Student: The target is an ATP-dependent protease peptidase subunit from Alphaproteobacteria, possibly just one domain of it: MKTVWMALGLVALCGSAAAQSACDWGNMRSEGSDENRELVVTNAVGDRSARLYWIDFDGKPVFYAEIPPNGRHVQQTLRRHVWIAENSYGYCDVIFTVENNVEIVIR

The starting binder is a nanobody, numbered sequentially along its chain rather than by an antibody scheme: QVQLVESGGGLVQPGGSLRLSCAASRSINRSTDVGWYRQAPGKERESVASHSFLTGTNYADSVKGRFTISRDNAKNTVYLQMNSLKPEDTAVYYCTTTDPPSGRRSWGQGTQVTVSS

Here is the predicted structure of the unmutated complex.
């Protein structure tokens, strides 16, 4: 099986490699806020970058940063804002809404 | 962060028109709040025109119907069309943008507009 960093299926027969896909944030969108927050994104993956996007007030992604392998990125943001990260292959690493100052580690 | 460079200021007679431009060094999008402020000698800086994605377009009462804010996001540029200019419009005009995810505001260095006979 060619499951890279995705979980290895226990079933040796055509146990599906975990399918990777683009982020699906549904109807999530950032909401207006004046509460400052700090988002730290650590890319603990050694062989690909992570692309960080802000999900705007209409639910559309806006590119903000590319985080290299083993890199760390500090992003100033606001409470209730929505962020996603996709790797350089277009697969989803994380989707989240900021509530507190937070560190997200991509593995 | 975002650098803003205004242009298009100058000397103009009363009743004339000017179009100010503001070039942003970083992409602006529909969610980027943009605005124009002005400061006349001896006065505080005041909002002239703004466009917020969440609250829409607003003008100071003194410029309504004469000034129009607009933008071209493909060119990373904000504009202020100023018509029917009056001596009272004489000021340094500053472009501003607000980064949506952080709420941080950036300011240009300003461009002088002088309305005089």
């Amino acid at each position: 099986m060619k499951t890279v960093w995705m979980a290895l299926g226990l079933v040796a027969l055509c146990g599906s490699a975990a399918a990777q896909s683009a982020c699906d944030w549904g109807n999530m969108r950032s909401e207006g806020s004046d509460e400052n927050r700090e988002l730290v994104v650590t890319n603990a993956v050694g062989d690909r970058s992570a692309r960080l996007y802000w999900i705007d007030f209409d639910g559309k992604p806006v590119f903000y940063a590319e985080i290299p392998p083993n890199g760390r990125h500090v992003q100033q943001t606001l409470r209730r804002h929505v962020w996603i990260a996709e790797n350089s292959y277009g697969y989803c690493d994380v989707i989240f809404t900021v509530e507190n100052n937070v560190e997200i580690v991509i593995r | 962060q975002v650098q803003l460079v205004e242009s298009g200021g100058g000397l103009v007679q009363p009743g004339g028109s000017l179009r100010l431009s503001c070039a942003a060094s970083r992409s602006i999008n529909r969610s980027t709040d943009v605005g124009w402020y002005r400061q006349a000698p001896g006065k505080e800086r005041e909002s002239v025109a703004s466009h917020s994605f969440l609250t829409g377009t607003n003008y100071a009462d003194s410029v309504k119907g004469r000034f129009t804010i607009s933008r071209d996001n493909a060119k990373n540029t904000v504009y202020l069309q100023m018509n029917s200019l009056k001596p009272e419009d004489t000021a340094v005009y500053y472009c501003t943008t607000t980064d949506p995810p952080s709420g941080r505001r950036s300011w240009g260095q300003g461009t002088q507009v002088t309305v005089s006979s």

How does it sit?

Tutor: Every structure and outcome here is a computed prediction, not a measurement. The binder rests on target strands and a loop containing Phe57 and Asp58. In CDR3, Pro100 lies against the target's Trp54 and Phe57, Pro101 against Trp54, Tyr64 and Trp83, and Ser102 against Gln76, while Asp99 hydrogen-bonds to Tyr64. In CDR1, Arg30 forms a salt bridge with the target's Asp58, and Ser31 touches Trp54 and Phe57. CDR2's Phe53 and Leu54 also meet the target's Phe57.

Student: Does Asn29→Arg make the binder stickier?

Tutor: No, it is predicted to be far less sticky. Asn29, in CDR1, only grazes the target's Val62, and with arginine the binder has no reliable placement. A long, charged side chain may fit poorly here, though so faint a contact explains little.

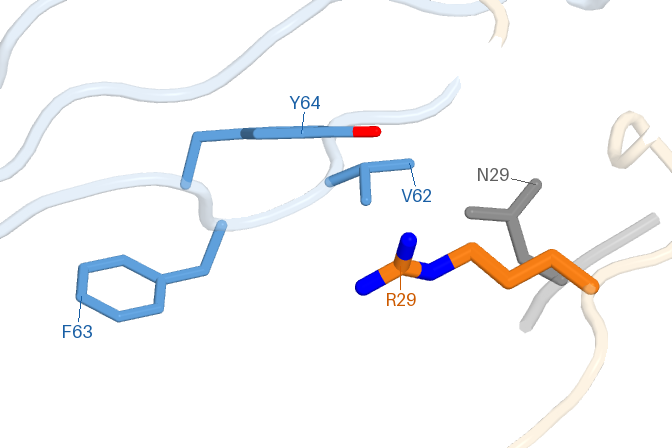
Asn29→Arg near the target's Val62, Phe63 and Tyr64, with the old side chain gray, the new one orange and target residues blue. The close-ups each come from a single predicted structure, whose polar contacts are dashed; the text goes by what most predictions agree on, which may be fewer bonds.

Student: Rank Asp99→Glu against the best design so far, still the starting one. Which binds more strongly?

Tutor: The starting design, by a wide predicted margin. Asp99 hydrogen-bonds to the target's Tyr64, whereas the variant finds no convincing pose. Glutamate keeps the charge but adds a carbon, so reach probably matters.

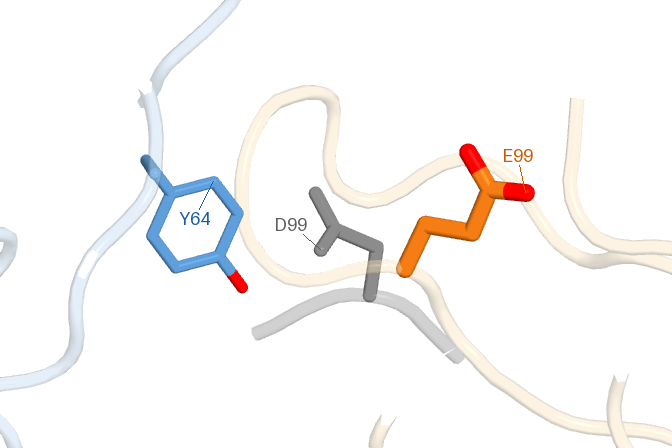
Asp99→Glu, laid onto the earlier design's pose, with the target's Tyr64.

Student: Is complex formation favoured or disfavoured by Pro100→Arg?

Tutor: Strongly disfavoured in the model, with no dependable binding arrangement. Pro100 rests on the target's Trp54 and Phe57, and burying a charge against that greasy surface is probably costly.

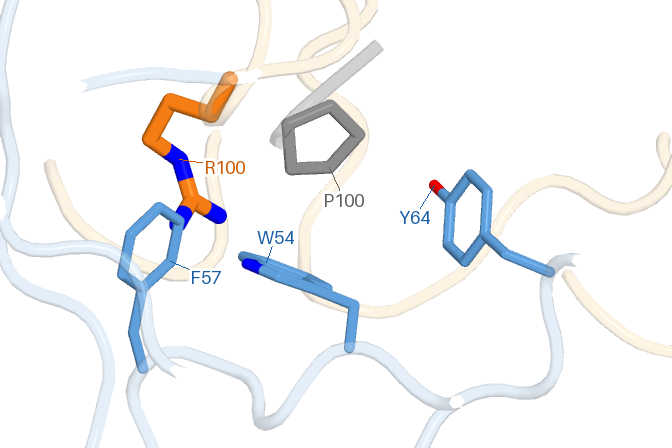
Pro100→Arg, laid onto the earlier design's pose, with the target's Trp54, Phe57 and Tyr64.

Student: Is the binder stickier with Gly103→Ala?

Tutor: No, the prediction is far less sticky. Gly103, in CDR3, just brushes the target's Leu78, yet one added methyl leaves the pose uncertain. Perhaps space is tight, or the loop needs backbone angles that glycine adopts most easily.

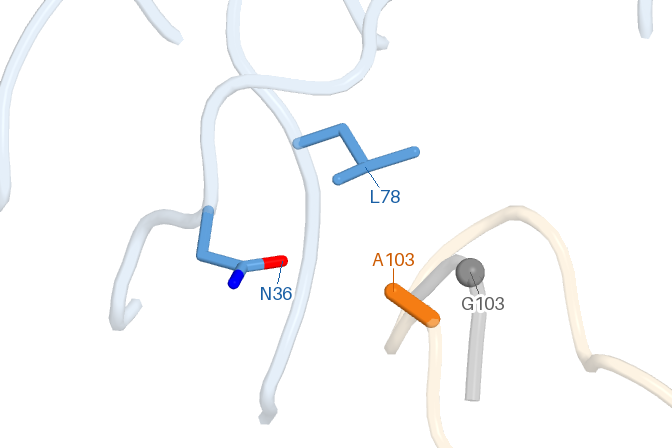
Gly103→Ala beside the target's Asn36 and Leu78.

Student: How does Phe53→Ile + Ser102→Thr rank against the best design so far?

Tutor: The starting design is expected to bind much more strongly. Phe53 lies against the target's Phe57 and Asp58, and Ser102 against Gln76; the variant has no settled placement. Losing the aromatic ring or adding a branch in CDR3 could be responsible, but the two can't be separated.

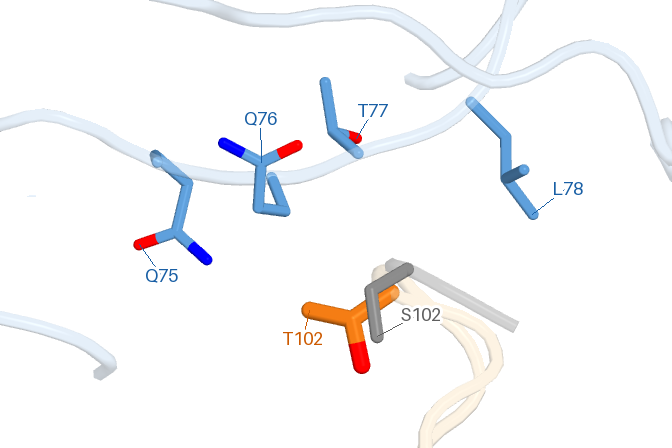
Ser102→Thr with the target's Gln75, Gln76, Thr77 and Leu78.

Student: Does Arg30→Ile favour or disfavour the complex?

Tutor: It heavily disfavours it, by prediction, and no trustworthy pose emerges. Isoleucine removes a positive charge near the target's Lys60, but also the salt bridge to Asp58. That bridge seems to outweigh any repulsion.

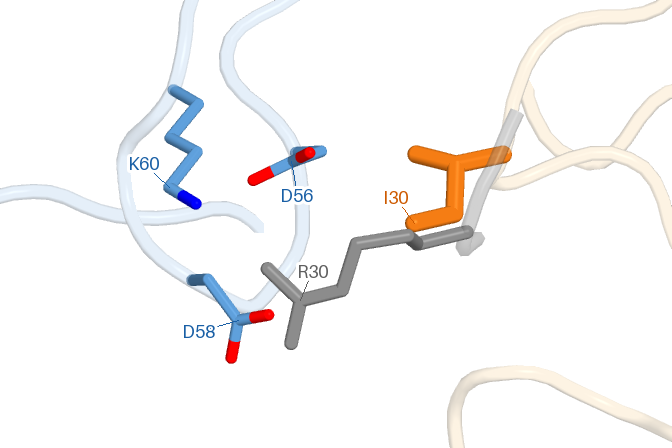
Arg30→Ile near the target's Asp56, Asp58 and Lys60.

Student: Would Gly103→Val + Arg104→Tyr make it stickier?

Tutor: No, it is modelled as much less sticky, with no clear way to dock. These CDR3 residues only skim the target, Gly103 at Leu78 and Arg104 at Gln76. Since even alanine is poorly tolerated at 103, valine is a plausible cause, and the tyrosine's effect is unknown.

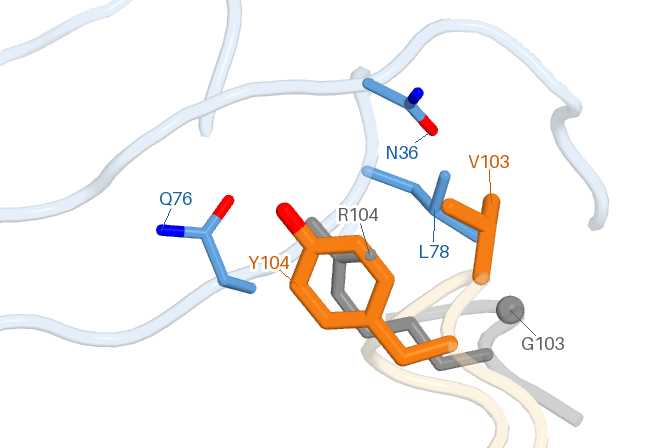
Gly103→Val + Arg104→Tyr with the target's Asn36, Gln76 and Leu78.

Student: Which binds more strongly, Asn29→Ser + Ser31→Asn or the best design so far?

Tutor: The starting design is predicted to be stronger. Ser29 loses the faint touch on the target's Val62. Asn31 keeps Trp54 and Phe57, reaches Asp56, and hydrogen-bonds to Asp58 and the Phe57 backbone, while the binder's Arg30 no longer sits near Lys60. That sounds helpful, so the contacts don't explain the decline, and neither mutation can be singled out.

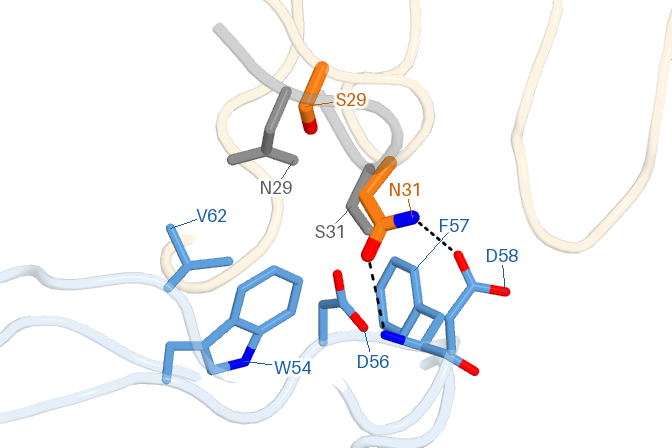
Asn29→Ser + Ser31→Asn with the target's Trp54, Asp56, Phe57, Asp58 and Val62.

Student: Is complex formation favoured by Asp99→Tyr?

Tutor: No, it is sharply disfavoured in the prediction. A well-defined pose disappears, and with it the hydrogen bond to the target's Tyr64. Tyrosine can hydrogen-bond too, but like glutamate it may be too long for this spot.

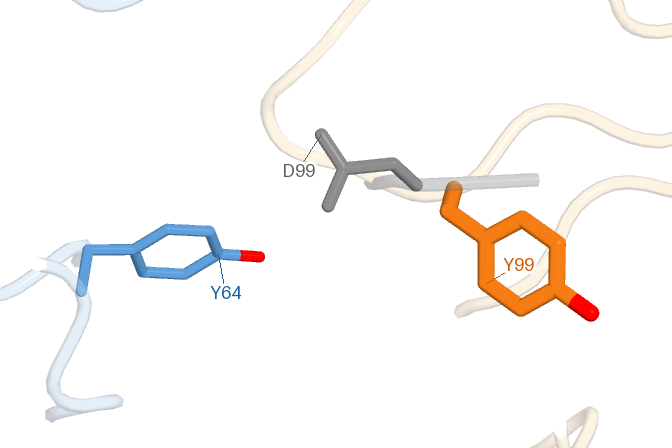
Asp99→Tyr beside the target's Tyr64.

Student: Does Asp99→Leu + Gly103→Tyr give a stickier binder?

Tutor: No, it is expected to be far less sticky, and its placement is unresolved. Leucine's side chain cannot hydrogen-bond to the target's Tyr64, and tyrosine puts a large ring where glycine grazes Leu78. Either could be enough.

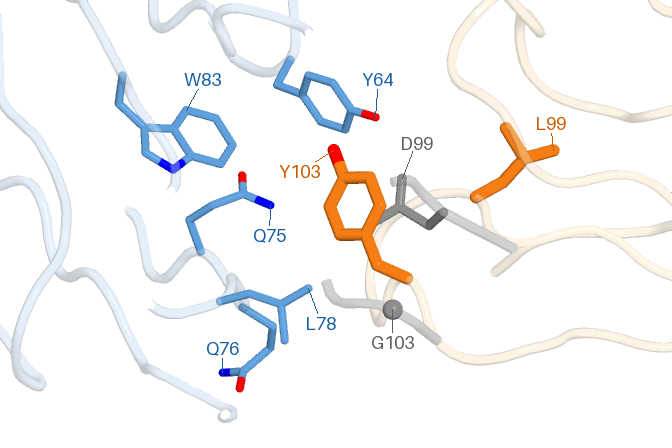
Asp99→Leu + Gly103→Tyr, laid onto the earlier design's pose, with the target's Tyr64, Gln76, Leu78 and Trp83.

Student: Where does Ser31→Leu rank against the best design so far?

Tutor: Far below it in predicted binding, with no credible pose. Ser31 touches the target's Trp54 and Phe57, which might seem to invite a hydrophobic residue. Taken with the variant carrying asparagine here, the result suggests there is little room for a larger one.

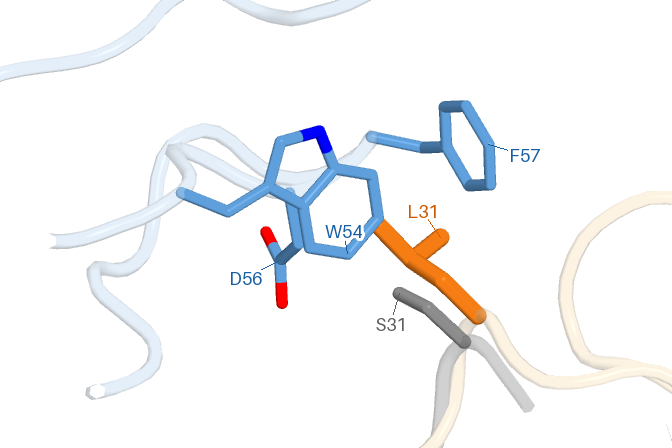
Ser31→Leu, laid onto the earlier design's pose, with the target's Trp54, Asp56 and Phe57.

Student: Is the complex favoured or disfavoured by Leu54→Tyr?

Tutor: Favoured, the model says, and this becomes the best design so far. Leucine touches only the target's Phe57. Tyrosine keeps that contact, lies against Gly32 and hydrogen-bonds to its backbone, so a ring with a polar tip seems to suit this edge. In CDR1, Asn29 gains a hydrogen bond to the target's Asp56 and Ser31 one to the Phe57 backbone, while Arg30 is no longer close to Lys60.

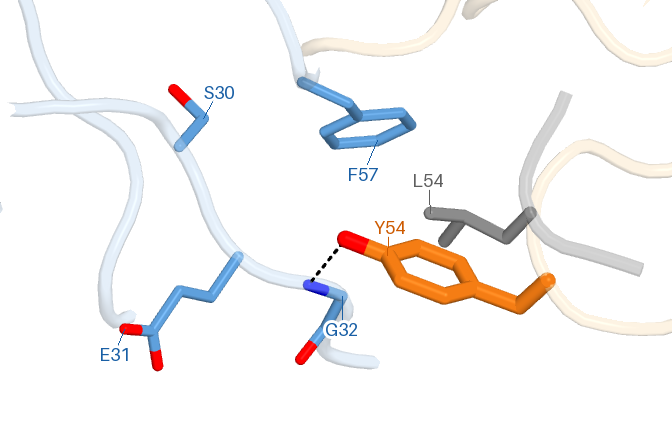
The binder's Leu54→Tyr with the target's Ser30, Glu31, Gly32 and Phe57.

Student: With Tyr54 kept, does Pro100→Asn make the binder stickier?

Tutor: No, far less sticky by prediction, and the pose becomes unreliable. Asparagine puts a polar amide where proline meets the target's Trp54 and Phe57. Together with the arginine result, this suggests the patch prefers a nonpolar partner.

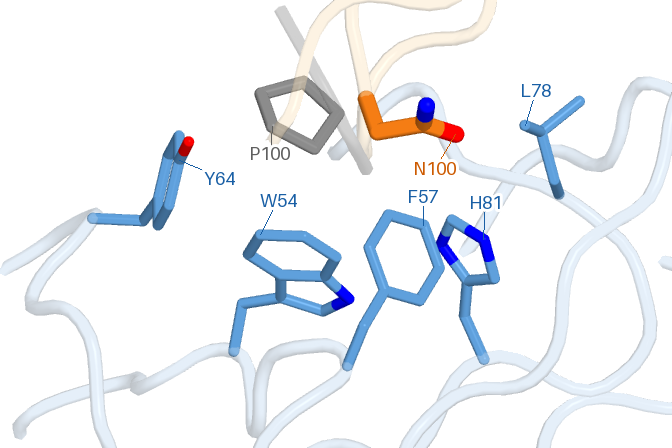
Pro100→Asn with the target's Trp54, Phe57, Tyr64, Leu78 and His81.

Student: Rank Tyr54→Glu against the best design so far. Which is stronger?

Tutor: The tyrosine design is computed to bind more strongly. Glutamate makes no lasting contact, giving up the target's Gly32 and Phe57, and the new hydrogen bonds from the binder's Asn29 and Ser31 go too. A carboxylate is probably a poor partner for a loop that is both aromatic and acidic.

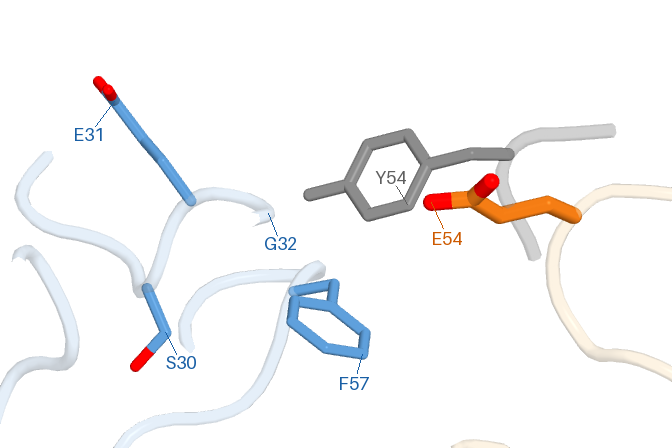
The binder's Tyr54→Glu with the target's Ser30, Glu31, Gly32 and Phe57.

Student: Does Pro101→Ile favour or disfavour complex formation?

Tutor: It is predicted to disfavour it greatly, leaving no convincing placement. Pro101 nestles among the target's Trp54, Tyr64 and Trp83, and its backbone hydrogen-bonds to Thr77 and the Leu78 backbone. Isoleucine is nonpolar too, so proline's compact shape and backbone restraint are probably what matter.

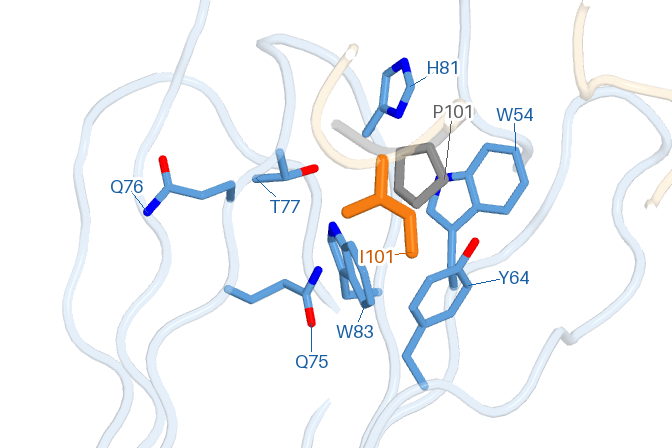
Pro101→Ile, laid onto the earlier design's pose, with the target's Trp54, Tyr64, Thr77 and Trp83.

Student: Is the binder stickier with Pro100→Ile?

Tutor: Yes, it is predicted to be stickier, and this is now the best design so far. Isoleucine meets the same target residues, Trp54 and Phe57, perhaps covering them better. CDR1 also rearranges. Arg30 gains a salt bridge to the target's Asp56 and contact with Val62, and Ser31 lets go of Phe57 and hydrogen-bonds to Tyr64, while Asn29 loses its bond to Asp56. Some of the gain may therefore be indirect.

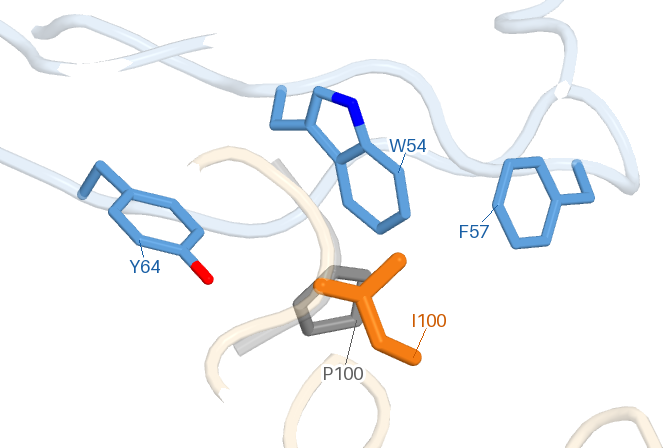
Pro100→Ile with the target's Trp54, Phe57 and Tyr64.

Student: Which binds more strongly, Ser31→Gly + Ile100→Met or the best design so far?

Tutor: The variant appears stronger in the prediction and takes over as the best design so far. Methionine stays on the target's Trp54 and Phe57. Glycine gives up serine's hydrogen bond to Tyr64 and only brushes Trp54, Val62 and Tyr64. The binder's Asn29 now rests on Val62, while Asp99 stops packing against Tyr64 but keeps its hydrogen bond. Less bulk at 31 or a more flexible chain at 100 might improve the fit, but neither can take the credit alone.

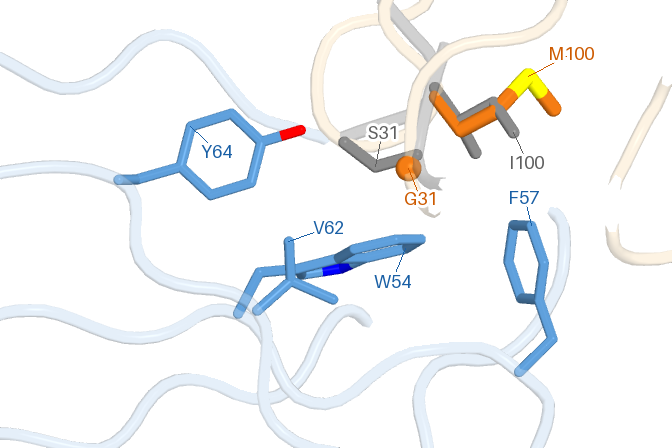
Ser31→Gly + Ile100→Met with the target's Trp54, Phe57, Val62 and Tyr64.

Student: Is complex formation favoured or disfavoured by Ser52→Thr + Tyr54→Phe?

Tutor: Strongly disfavoured, as modelled. CDR2 position 52 makes no steady contact either way. In the current pose, the binder's Tyr54 lies against the target's Trp54, Asp56, Phe57 and Asp58 and hydrogen-bonds to Asp56; phenylalanine keeps only Phe57. The missing hydroxyl is a likely cause, though threonine could also disturb the loop.

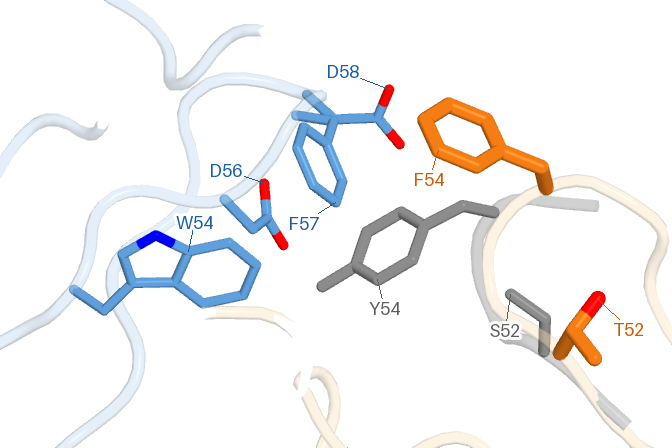
The binder's Ser52→Thr + Tyr54→Phe with the target's Trp54, Asp56, Phe57 and Asp58.

Student: Does Arg30→Tyr make the binder stickier?

Tutor: No, it is expected to be less sticky. Tyrosine still touches the target's Val62 and avoids the like charge of Lys60, but it forfeits the salt bridges to Asp56 and Asp58. The binder's Tyr54 also loses contact with Asp58. As with isoleucine, the positive charge seems to be missed.

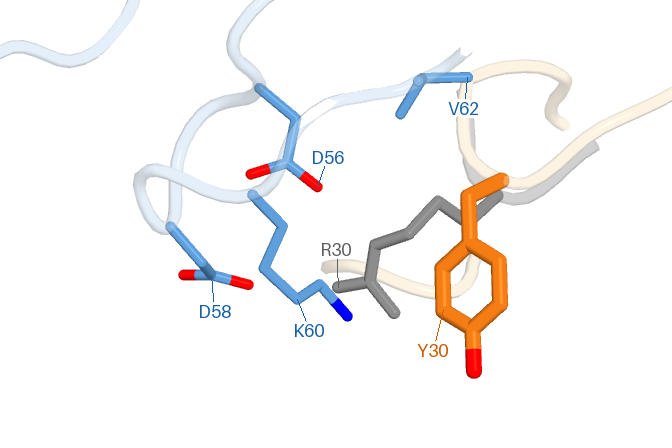
Arg30→Tyr with the target's Asp56, Asp58, Lys60 and Val62.

Student: So which design is best overall?

Tutor: The one with Ser31→Gly + Leu54→Tyr + Pro100→Met relative to the start. It is predicted to bind far better than the starting design, with a confidently modelled interface. Its sequence is: QVQLVESGGGLVQPGGSLRLSCAASRSINRGTDVGWYRQAPGKERESVASHSFYTGTNYADSVKGRFTISRDNAKNTVYLQMNSLKPEDTAVYYCTTTDMPSGRRSWGQGTQVTVSS

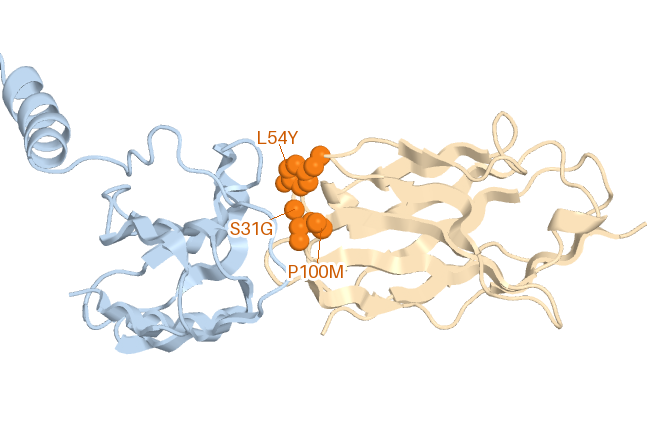
The whole final complex, with the target pale blue, the binder pale orange and the side chains that differ from the start as orange spheres.

Student: What does this target want from a binder?

Tutor: The predictions favour nonpolar contact with its aromatic patch and polar partners for its acidic loop. In CDR3, that means isoleucine or methionine at 100 against the target's Trp54 and Phe57, and proline at 101 among Trp54, Tyr64 and Trp83. Around them, they favour aspartate at 99 to hydrogen-bond with the target's Tyr64, and glycine at 103.

For the target's Asp56 and Asp58, they favour arginine at binder position 30 and tyrosine at 54, which offers both a ring for Phe57 and a hydroxyl for hydrogen bonding. Position 31 seems best kept small, though glycine's own contribution is not isolated.

They disfavour polar or charged residues at 100, longer ones at 99, arginine at 29, glutamate at 54, added bulk at 31 or 103, and giving up Arg30's charge or Pro101's ring.